Shaping a nanobody against SoxZ

A phenylalanine on a surface loop, with a lysine and two glutamates on a helix nearby, marks the site in this tutorial. The target is SoxZ, a thiosulfate oxidation carrier complex protein from Campylobacterales, and the binder is a nanobody. All structures and outcomes here are model predictions rather than experimental findings.

Target sequence: MKVKAKLKKGVVEVKVLAKSPMAGKEEAKLKKINVEFITHMTAKLNGTVVWEASTGPFLSKDPYFQFSFTGAKEGDTIDIDWVNNLGKTAKASKKIK

Starting nanobody: QVQLQESGGGLVQAGGSLRLSCAGSGRTFSLYEVAWFRQAPGKEREFVSSISSDGSLLVYRDSVKGRFTIARDNAANAVYLQMNSLKPEDTAVYYCAAYDSSTEEEYWGQGTQVTVSS

Co-folded model of the target and the binder:
């Protein structure tokens, strides 16, 4: 998972590149891979959720997420995590610049 | 069981527009993630666009951003793909797909042909 977080004029813009096949049953069959896709992603600032999304299999491989929030200062850390349909998780922390 | 019916395909000149519709029978689309995929002759099926069940997450393939718009109409029990500024490379069979997270079931339509002539 690759994360960028930039503070500009009081707003943090976050860009997340998640590594995931995003394959439902039909795509998995056609590509001869396992059914595997992210089901939920969460962003936290100091333990408080500032953004989240529920997702299904119908996204492109290695999906890209972009969102914004307020209330952070330069040097704060954003914590990103996701879980998939197989119980796999990924986490990343990024210092806001 | 959900059955999906695509409509709105056809032949159009480059630069033109089409609106594809995906209608579901038996249950409302307000409960499903819905997506459009396409497959051109000799190529792999590819993702085009999707809309989450609550409408809060819209996703587009990079090559269609700014030209295609996905929307859902819960009253009509339908999802639409508005395709503007069509190009010959958009020529494909377009498939609608729906995902029900509560049952983990996928549903696929039979496809509708879109042909963009130069």
């Amino acid at each position: 998972m690759k994360v960028k977080a930039k503070l500009k004029k009081g707003v943090v813009e976050v860009k997340v590149l998640a590594k995931s096949p995003m394959a439902g049953k039909e795509e998995a069959k056609l590509k001869k891979i396992n059914v595997e896709f992210i089901t939920h992603m969460t962003a936290k600032l100091n333990g408080t959720v500032v953004w989240e999304a529920s997702t299904g299999p119908f996204l492109s491989k290695d999906p890209y997420f972009q969102f914004s929030f307020t209330g952070a200062k330069e040097g704060d850390t954003i914590d990103i995590d996701w879980v998939n349909n197989l119980g796999k998780t990924a986490k990343a922390s990024k210092k806001i610049k | 069981q959900v059955q999906l019916q695509e409509s709105g395909g056809g032949l159009v000149q480059a630069g033109g527009s089409l609106r594809l519709s995906c209608a579901g029978s038996g249950r409302t689309f307000s409960l499903y993630e819905v997506a459009w995929f396409r497959q051109a002759p000799g190529k792999e099926r590819e993702f085009v666009s999707s809309i989450s069940s609550d409408g809060s997450l819209l996703v587009y393939r990079d090559s269609v951003k700014g030209r295609f718009t996905i929307a859902r109409d819960n009253a009509a029990n339908a999802v639409y793909l508005q395709m503007n500024s069509l190009k010959p490379e958009d020529t494909a069979v377009y498939y609608c797909a729906a995902y029900d997270s509560s049952t983990e079931e996928e549903y696929w339509g039979q496809g509708t042909q879109v042909t963009v002539s130069s």

Residues are numbered sequentially along each chain, without an antibody numbering scheme. That loop phenylalanine is the target's Phe58, surrounded by the binder's Glu33, Ala35, Phe37, Phe47, Ala97, Tyr99, Glu106 and Trp108. Each variant is built from the baseline, the best design so far, and compared with it. Substitutions are always in the binder.

Q: Where does the variant with Leu57Ile and Tyr99Ile land relative to the baseline?

A: Below it, as predicted, and without a reliable pose. In CDR2, Leu57 only grazes the target's Thr55, but Tyr99 in CDR3 lies against the target's Phe37, Gly56, Pro57 and Phe58. Losing that broad ring is the likelier cause.

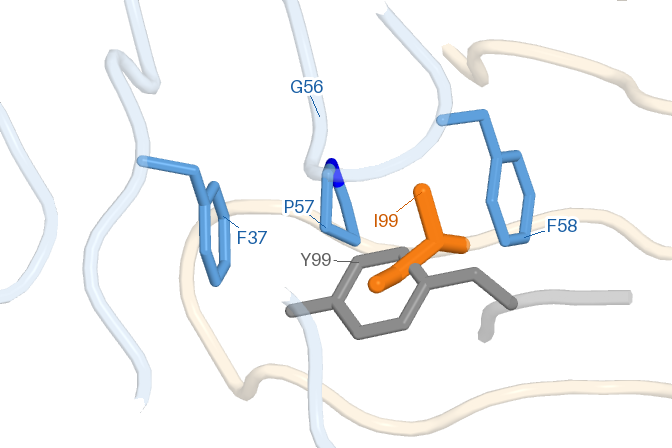
Tyr99Ile beside the target's Phe37, Gly56, Pro57 and Phe58, with the old side chain gray, the new one orange and target residues blue. Throughout, dashed lines are the polar contacts of just the one model drawn; the discussion ignores those that don't recur across predictions.

Q: Do Glu33Pro and Glu104Lys weaken the interaction?

A: Yes, the modelled interaction weakens, and the pose becomes uncertain. Glu33 in CDR1 hydrogen-bonds to the target's backbone at Gly56 and Phe58, which proline's side chain cannot do. Position 104 bonds through its backbone to the target's Lys25, so a lysine there may meet a like charge.

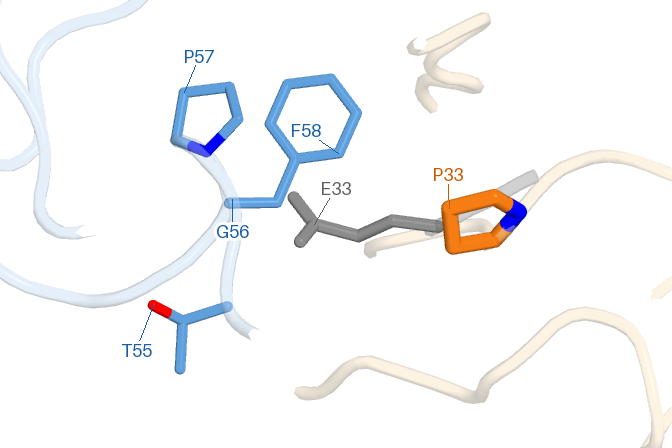
Glu33Pro beside the target's Gly56 and Phe58.

Q: Should Glu33Pro with Glu105Lys be avoided?

A: Yes, predicted binding drops, again with no dependable pose. Glu105 only brushes the target's Lys25. The repeated proline is a suspect, but both variants also put positive charge near that lysine, so the causes remain entangled.

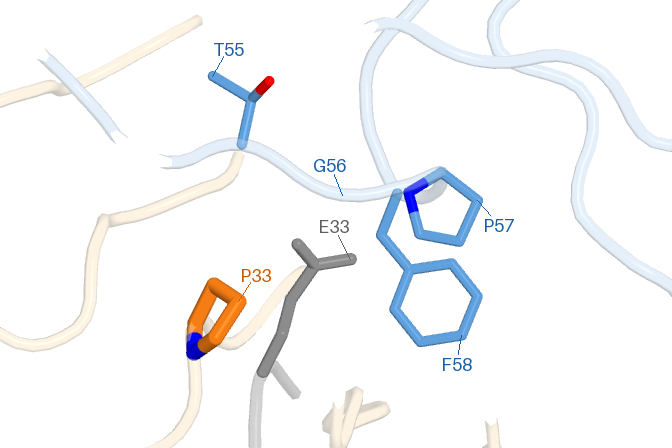
Glu33Pro with the target's Thr55, Gly56, Pro57 and Phe58.

Q: With Ala97Ile and Glu106Asp, would you expect a stronger or weaker binder?

A: Weaker, by prediction, with no clear placement. Ala97 in CDR3 sits against the target's Phe58, where isoleucine may be too bulky. Glu106 touches the target's Gly24, Lys25 and Phe58 and hydrogen-bonds to the backbone of Lys25 and Glu26. Aspartate keeps its charge but shortens its reach.

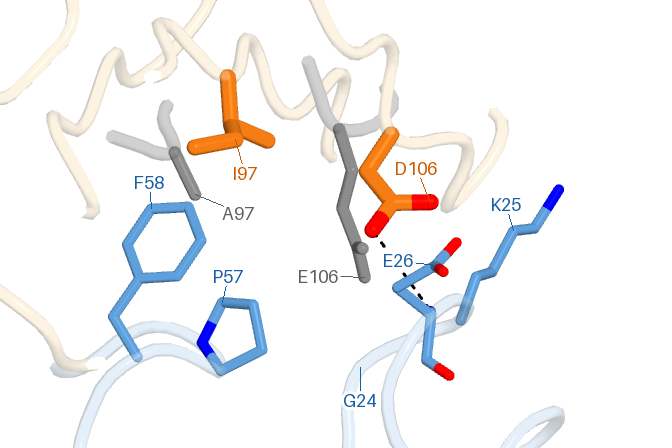
Glu106Asp and Ala97Ile near the target's Lys25, Glu26 and Phe58.

Q: How does the variant with Glu33Asp and Glu106Ser compare with the baseline?

A: It is predicted to fall below, and its pose is unresolved. Both glutamates hydrogen-bond to the target's backbone, and shorter replacements may not reach it. Serine also gives up the negative charge beside the target's Lys25.

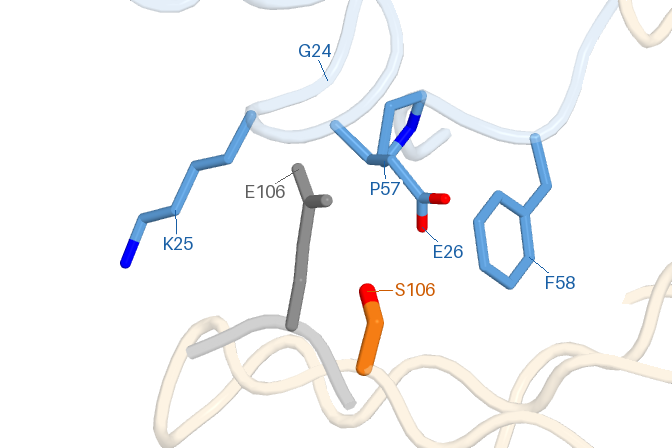
Glu106Ser near the target's Gly24, Lys25 and Glu26.

Q: Do Leu57Tyr and Ala97Pro loosen the binder's hold?

A: No, the computed interaction is essentially unaffected. Where leucine hardly reached the target, tyrosine rests on its Ala53, Thr55 and Phe65, and the compact Pro97 still meets its Phe58. The salt bridge from the binder's Arg45 to the target's Glu26 disappears, perhaps offsetting the new packing. The baseline stays.

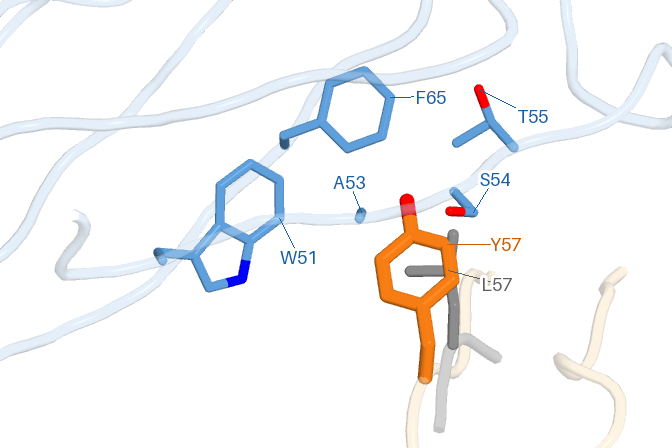
Leu57Tyr beside the target's Ala53, Thr55 and Phe65.

Q: Is Ser50Val with Glu106Arg a pair to avoid?

A: Yes, expected binding falls, and no trustworthy pose emerges. Ser50 in CDR2 hydrogen-bonds to the backbone of the target's Phe58, and valine has no hydroxyl to do so. Arginine reverses the charge beside the target's Lys25. Either could hurt.

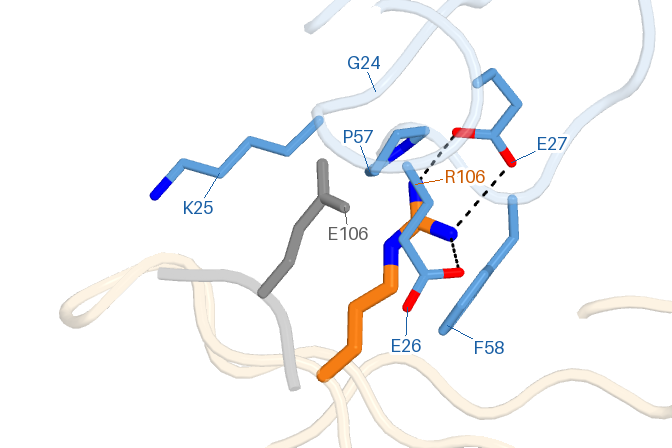
Glu106Arg near the target's Lys25, Glu26 and Glu27.

Q: Would Glu33Trp and Tyr99Trp make a stronger or weaker binder?

A: Stronger, in the prediction, and this becomes the baseline. Trp33 keeps a hydrogen bond to the backbone of the target's Phe58 and trades contact with Gly56 for packing on Thr55 and Leu59. Trp99 covers the same target residues as tyrosine did. The larger rings plausibly bury more of the loop, although their shares cannot be separated. The gain comes despite losing the Arg45 salt bridge and the bond from the binder's Glu104 to the target's Lys25.

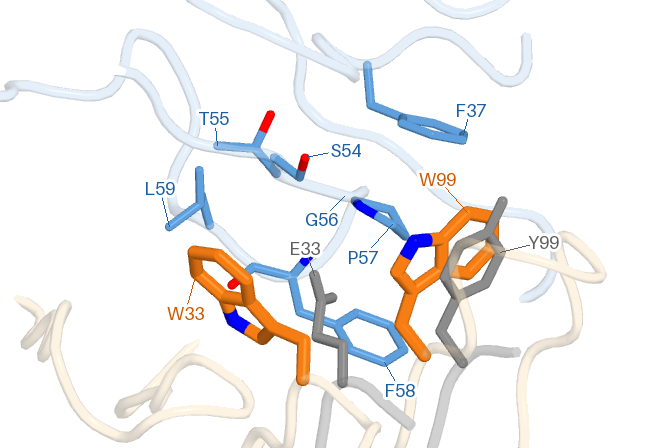
Tyr99Trp and Glu33Trp around the target's Phe37 and its loop from Thr55 to Leu59.

Q: Where do Leu57Arg and Trp99Phe leave the design?

A: Below the baseline in predicted binding, with the pose in doubt. Leu57 now touches the target's Phe65, a nonpolar neighbour that may suit a charged side chain poorly. Phenylalanine stays aromatic but offers the target's loop less surface than Trp99.

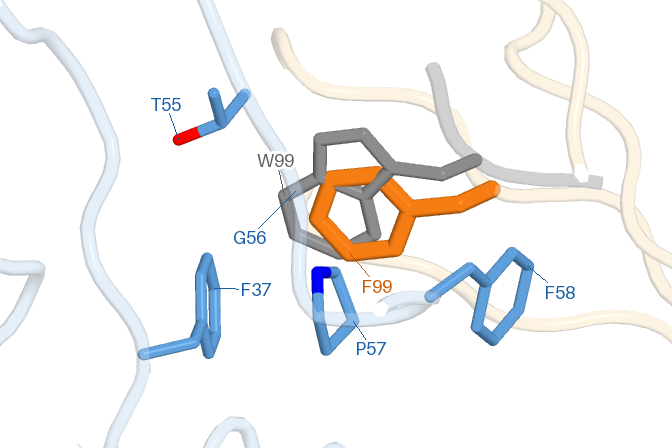
Trp99Phe beside the target's Phe37, Pro57 and Phe58.

Q: Do Leu57His and Glu106Asn weaken the interaction?

A: Yes, the predicted loss is large, and the binder has no settled position. Histidine brings polarity to the contact with the target's Phe65. Asparagine removes the charge at position 106, which probably helps it engage the backbone of the target's Lys25 and Glu26.

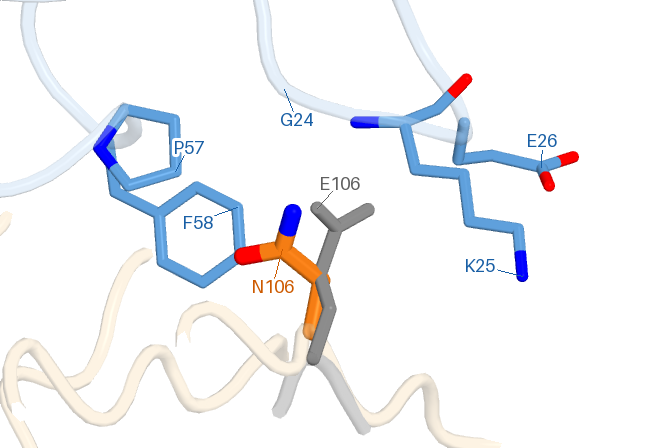
Glu106Asn, laid onto the earlier design's pose, near the target's Lys25 and Glu26.

Q: Should Val34Leu with Leu57Trp be avoided?

A: No, the pair boosts predicted binding and is carried forward. Trp57 extends leucine's contact with the target's Phe65 to Ala53 and Thr55, though Trp33 lets go of Thr55. Position 34 in CDR1 has no lasting target contact before or after. The new ring is therefore the more visible explanation, but an indirect effect of Leu34 remains possible.

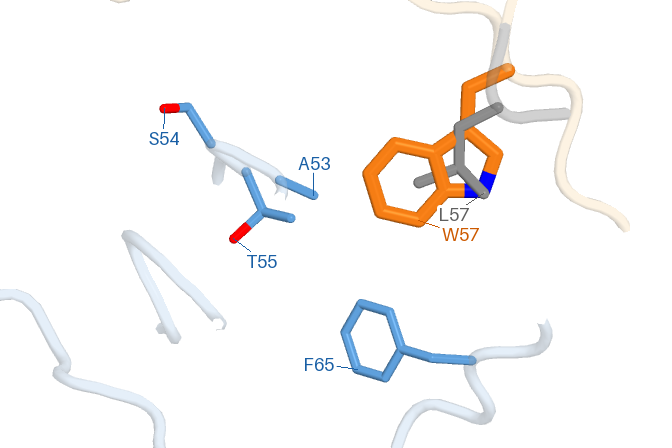
Leu57Trp beside the target's Ala53, Thr55 and Phe65.

Q: With Trp57Met and Glu106Val, would you call the binder stronger or weaker?

A: Much weaker, as modelled, and lacking a credible pose. Flexible methionine replaces the flat ring spread over the target's Ala53, Thr55 and Phe65. Valine's side chain cannot hydrogen-bond to the backbone of the target's Lys25 and Glu26. Two separate footholds are probably disturbed together.

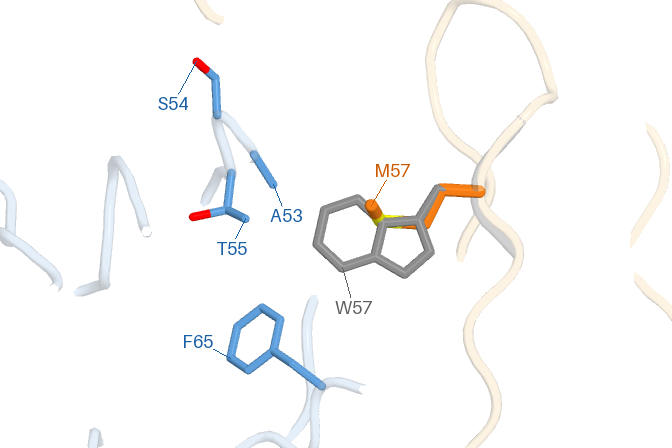
Trp57Met, laid onto the earlier design's pose, near the target's Ala53, Thr55 and Phe65.

Q: Where does the variant with Ser50Gly and Ala98Val land?

A: Its predicted binding is below the baseline. Glycine loses both the hydrogen bond and the packing that Ser50 makes with the target's Phe58, while position 98 only skims that residue either way. Trp33 gains contact with Phe58, and the binder's Arg45 leaves the target's Leu30. The missing serine seems the main cost.

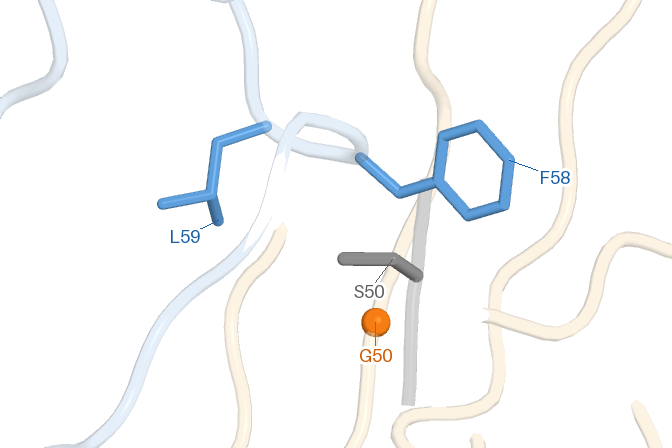
Ser50Gly beside the target's Phe58 and Leu59.

Q: Do Ser50Val and Trp99Leu weaken the binder's grip?

A: Yes, computed binding falls sharply, and no convincing pose remains. The pair removes the hydroxyl bonded to the backbone of the target's Phe58 and the ring covering its Phe37, Gly56, Pro57 and Phe58. Nonpolar character alone appears insufficient here.

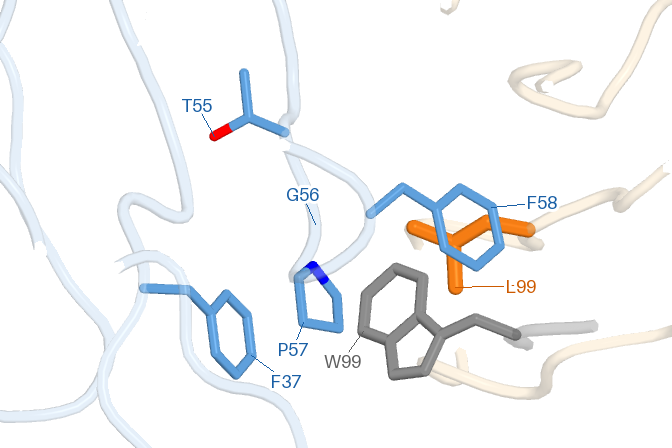
Trp99Leu beside the target's Phe37, Gly56, Pro57 and Phe58.

Q: Should you steer clear of Ala97Gly with Glu106Asp?

A: No, predicted binding rises, making this the baseline. Gly97 withdraws to a faint contact with the target's Phe58, and Trp33 now packs on that residue. Asp106 loses the target's Gly24 but keeps the backbone bonds to Lys25 and Glu26. The binder's Arg45 gains a salt bridge to the target's Glu27 and its Glu105 packs on Lys25, while its Glu44 leaves the target's Lys31. Glu106Asp fared worse alongside Ala97Ile, which suggests crowding at position 97 was the trouble then, although the baseline has also changed.

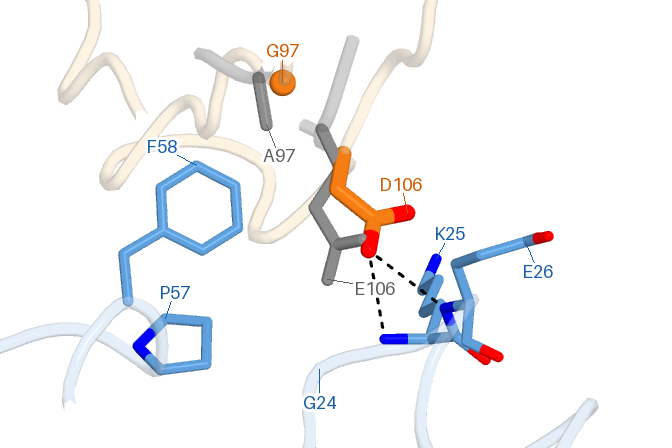
Glu106Asp and Ala97Gly near the target's Lys25, Glu26 and Phe58.

Q: Would Val59Ser and Glu105Asp give a stronger or weaker binder?

A: Stronger, according to the prediction, and both are kept. Ser59 in CDR2 only grazes the target's Leu59, on which valine packed. Asp105 retains the salt bridge to the target's Lys25 with less packing, and Trp33 regains the target's Thr55. These contacts do not clearly explain the gain.

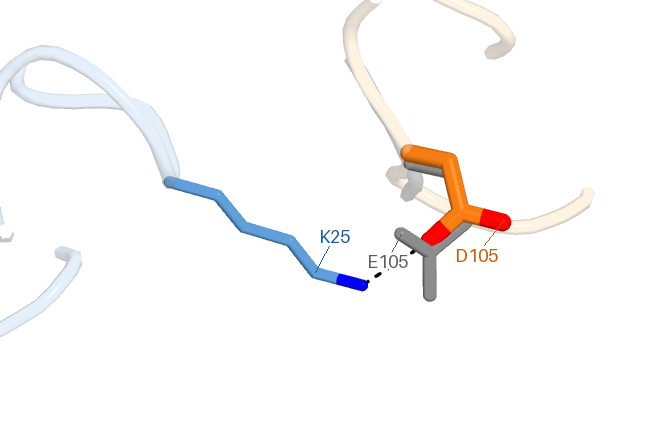
Glu105Asp beside the target's Lys25.

That variant is the best overall, with a confidently modelled interface and predicted binding far better than the start. It carries Glu33Trp, Val34Leu, Leu57Trp, Val59Ser, Ala97Gly, Tyr99Trp, Glu105Asp and Glu106Asp.

Final nanobody: QVQLQESGGGLVQAGGSLRLSCAGSGRTFSLYWLAWFRQAPGKEREFVSSISSDGSWLSYRDSVKGRFTIARDNAANAVYLQMNSLKPEDTAVYYCGAWDSSTEDDYWGQGTQVTVSS

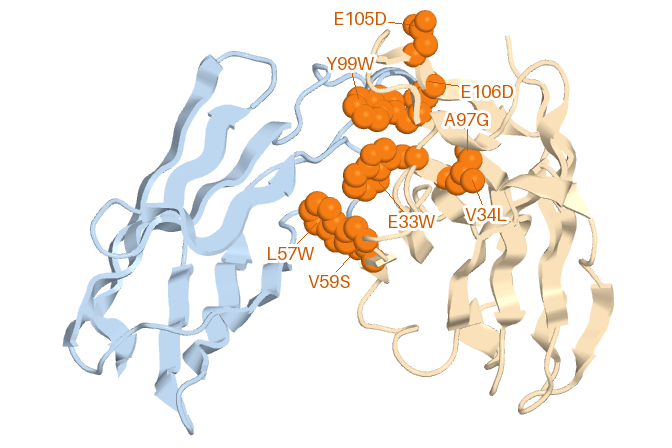
The final complex, with the target pale blue, the binder pale orange and side chains that differ from the start as orange spheres.

What does this target want? Since substitutions came in pairs, each preference is an inference. The predictions favor enclosing the target's Phe58 with tryptophans at binder positions 33 and 99, supported by the binder's Ala35, Phe37, Phe47 and Trp108. They favor a hydroxyl at 50 for that residue's backbone, very little bulk at 97, and tryptophan at 57 over the target's Ala53, Thr55 and Phe65. At the helix, they favor acidic side chains at 105 and 106 for the target's Lys25 and the neighbouring backbone, with the binder's Arg45 facing the target's Glu27.

They disfavor variants with proline at 33, isoleucine at 97, valine or glycine at 50, a smaller side chain at 99, or arginine, histidine or methionine at 57. They also argue against lysine at 104 or 105, and against giving up the negative charge at 106.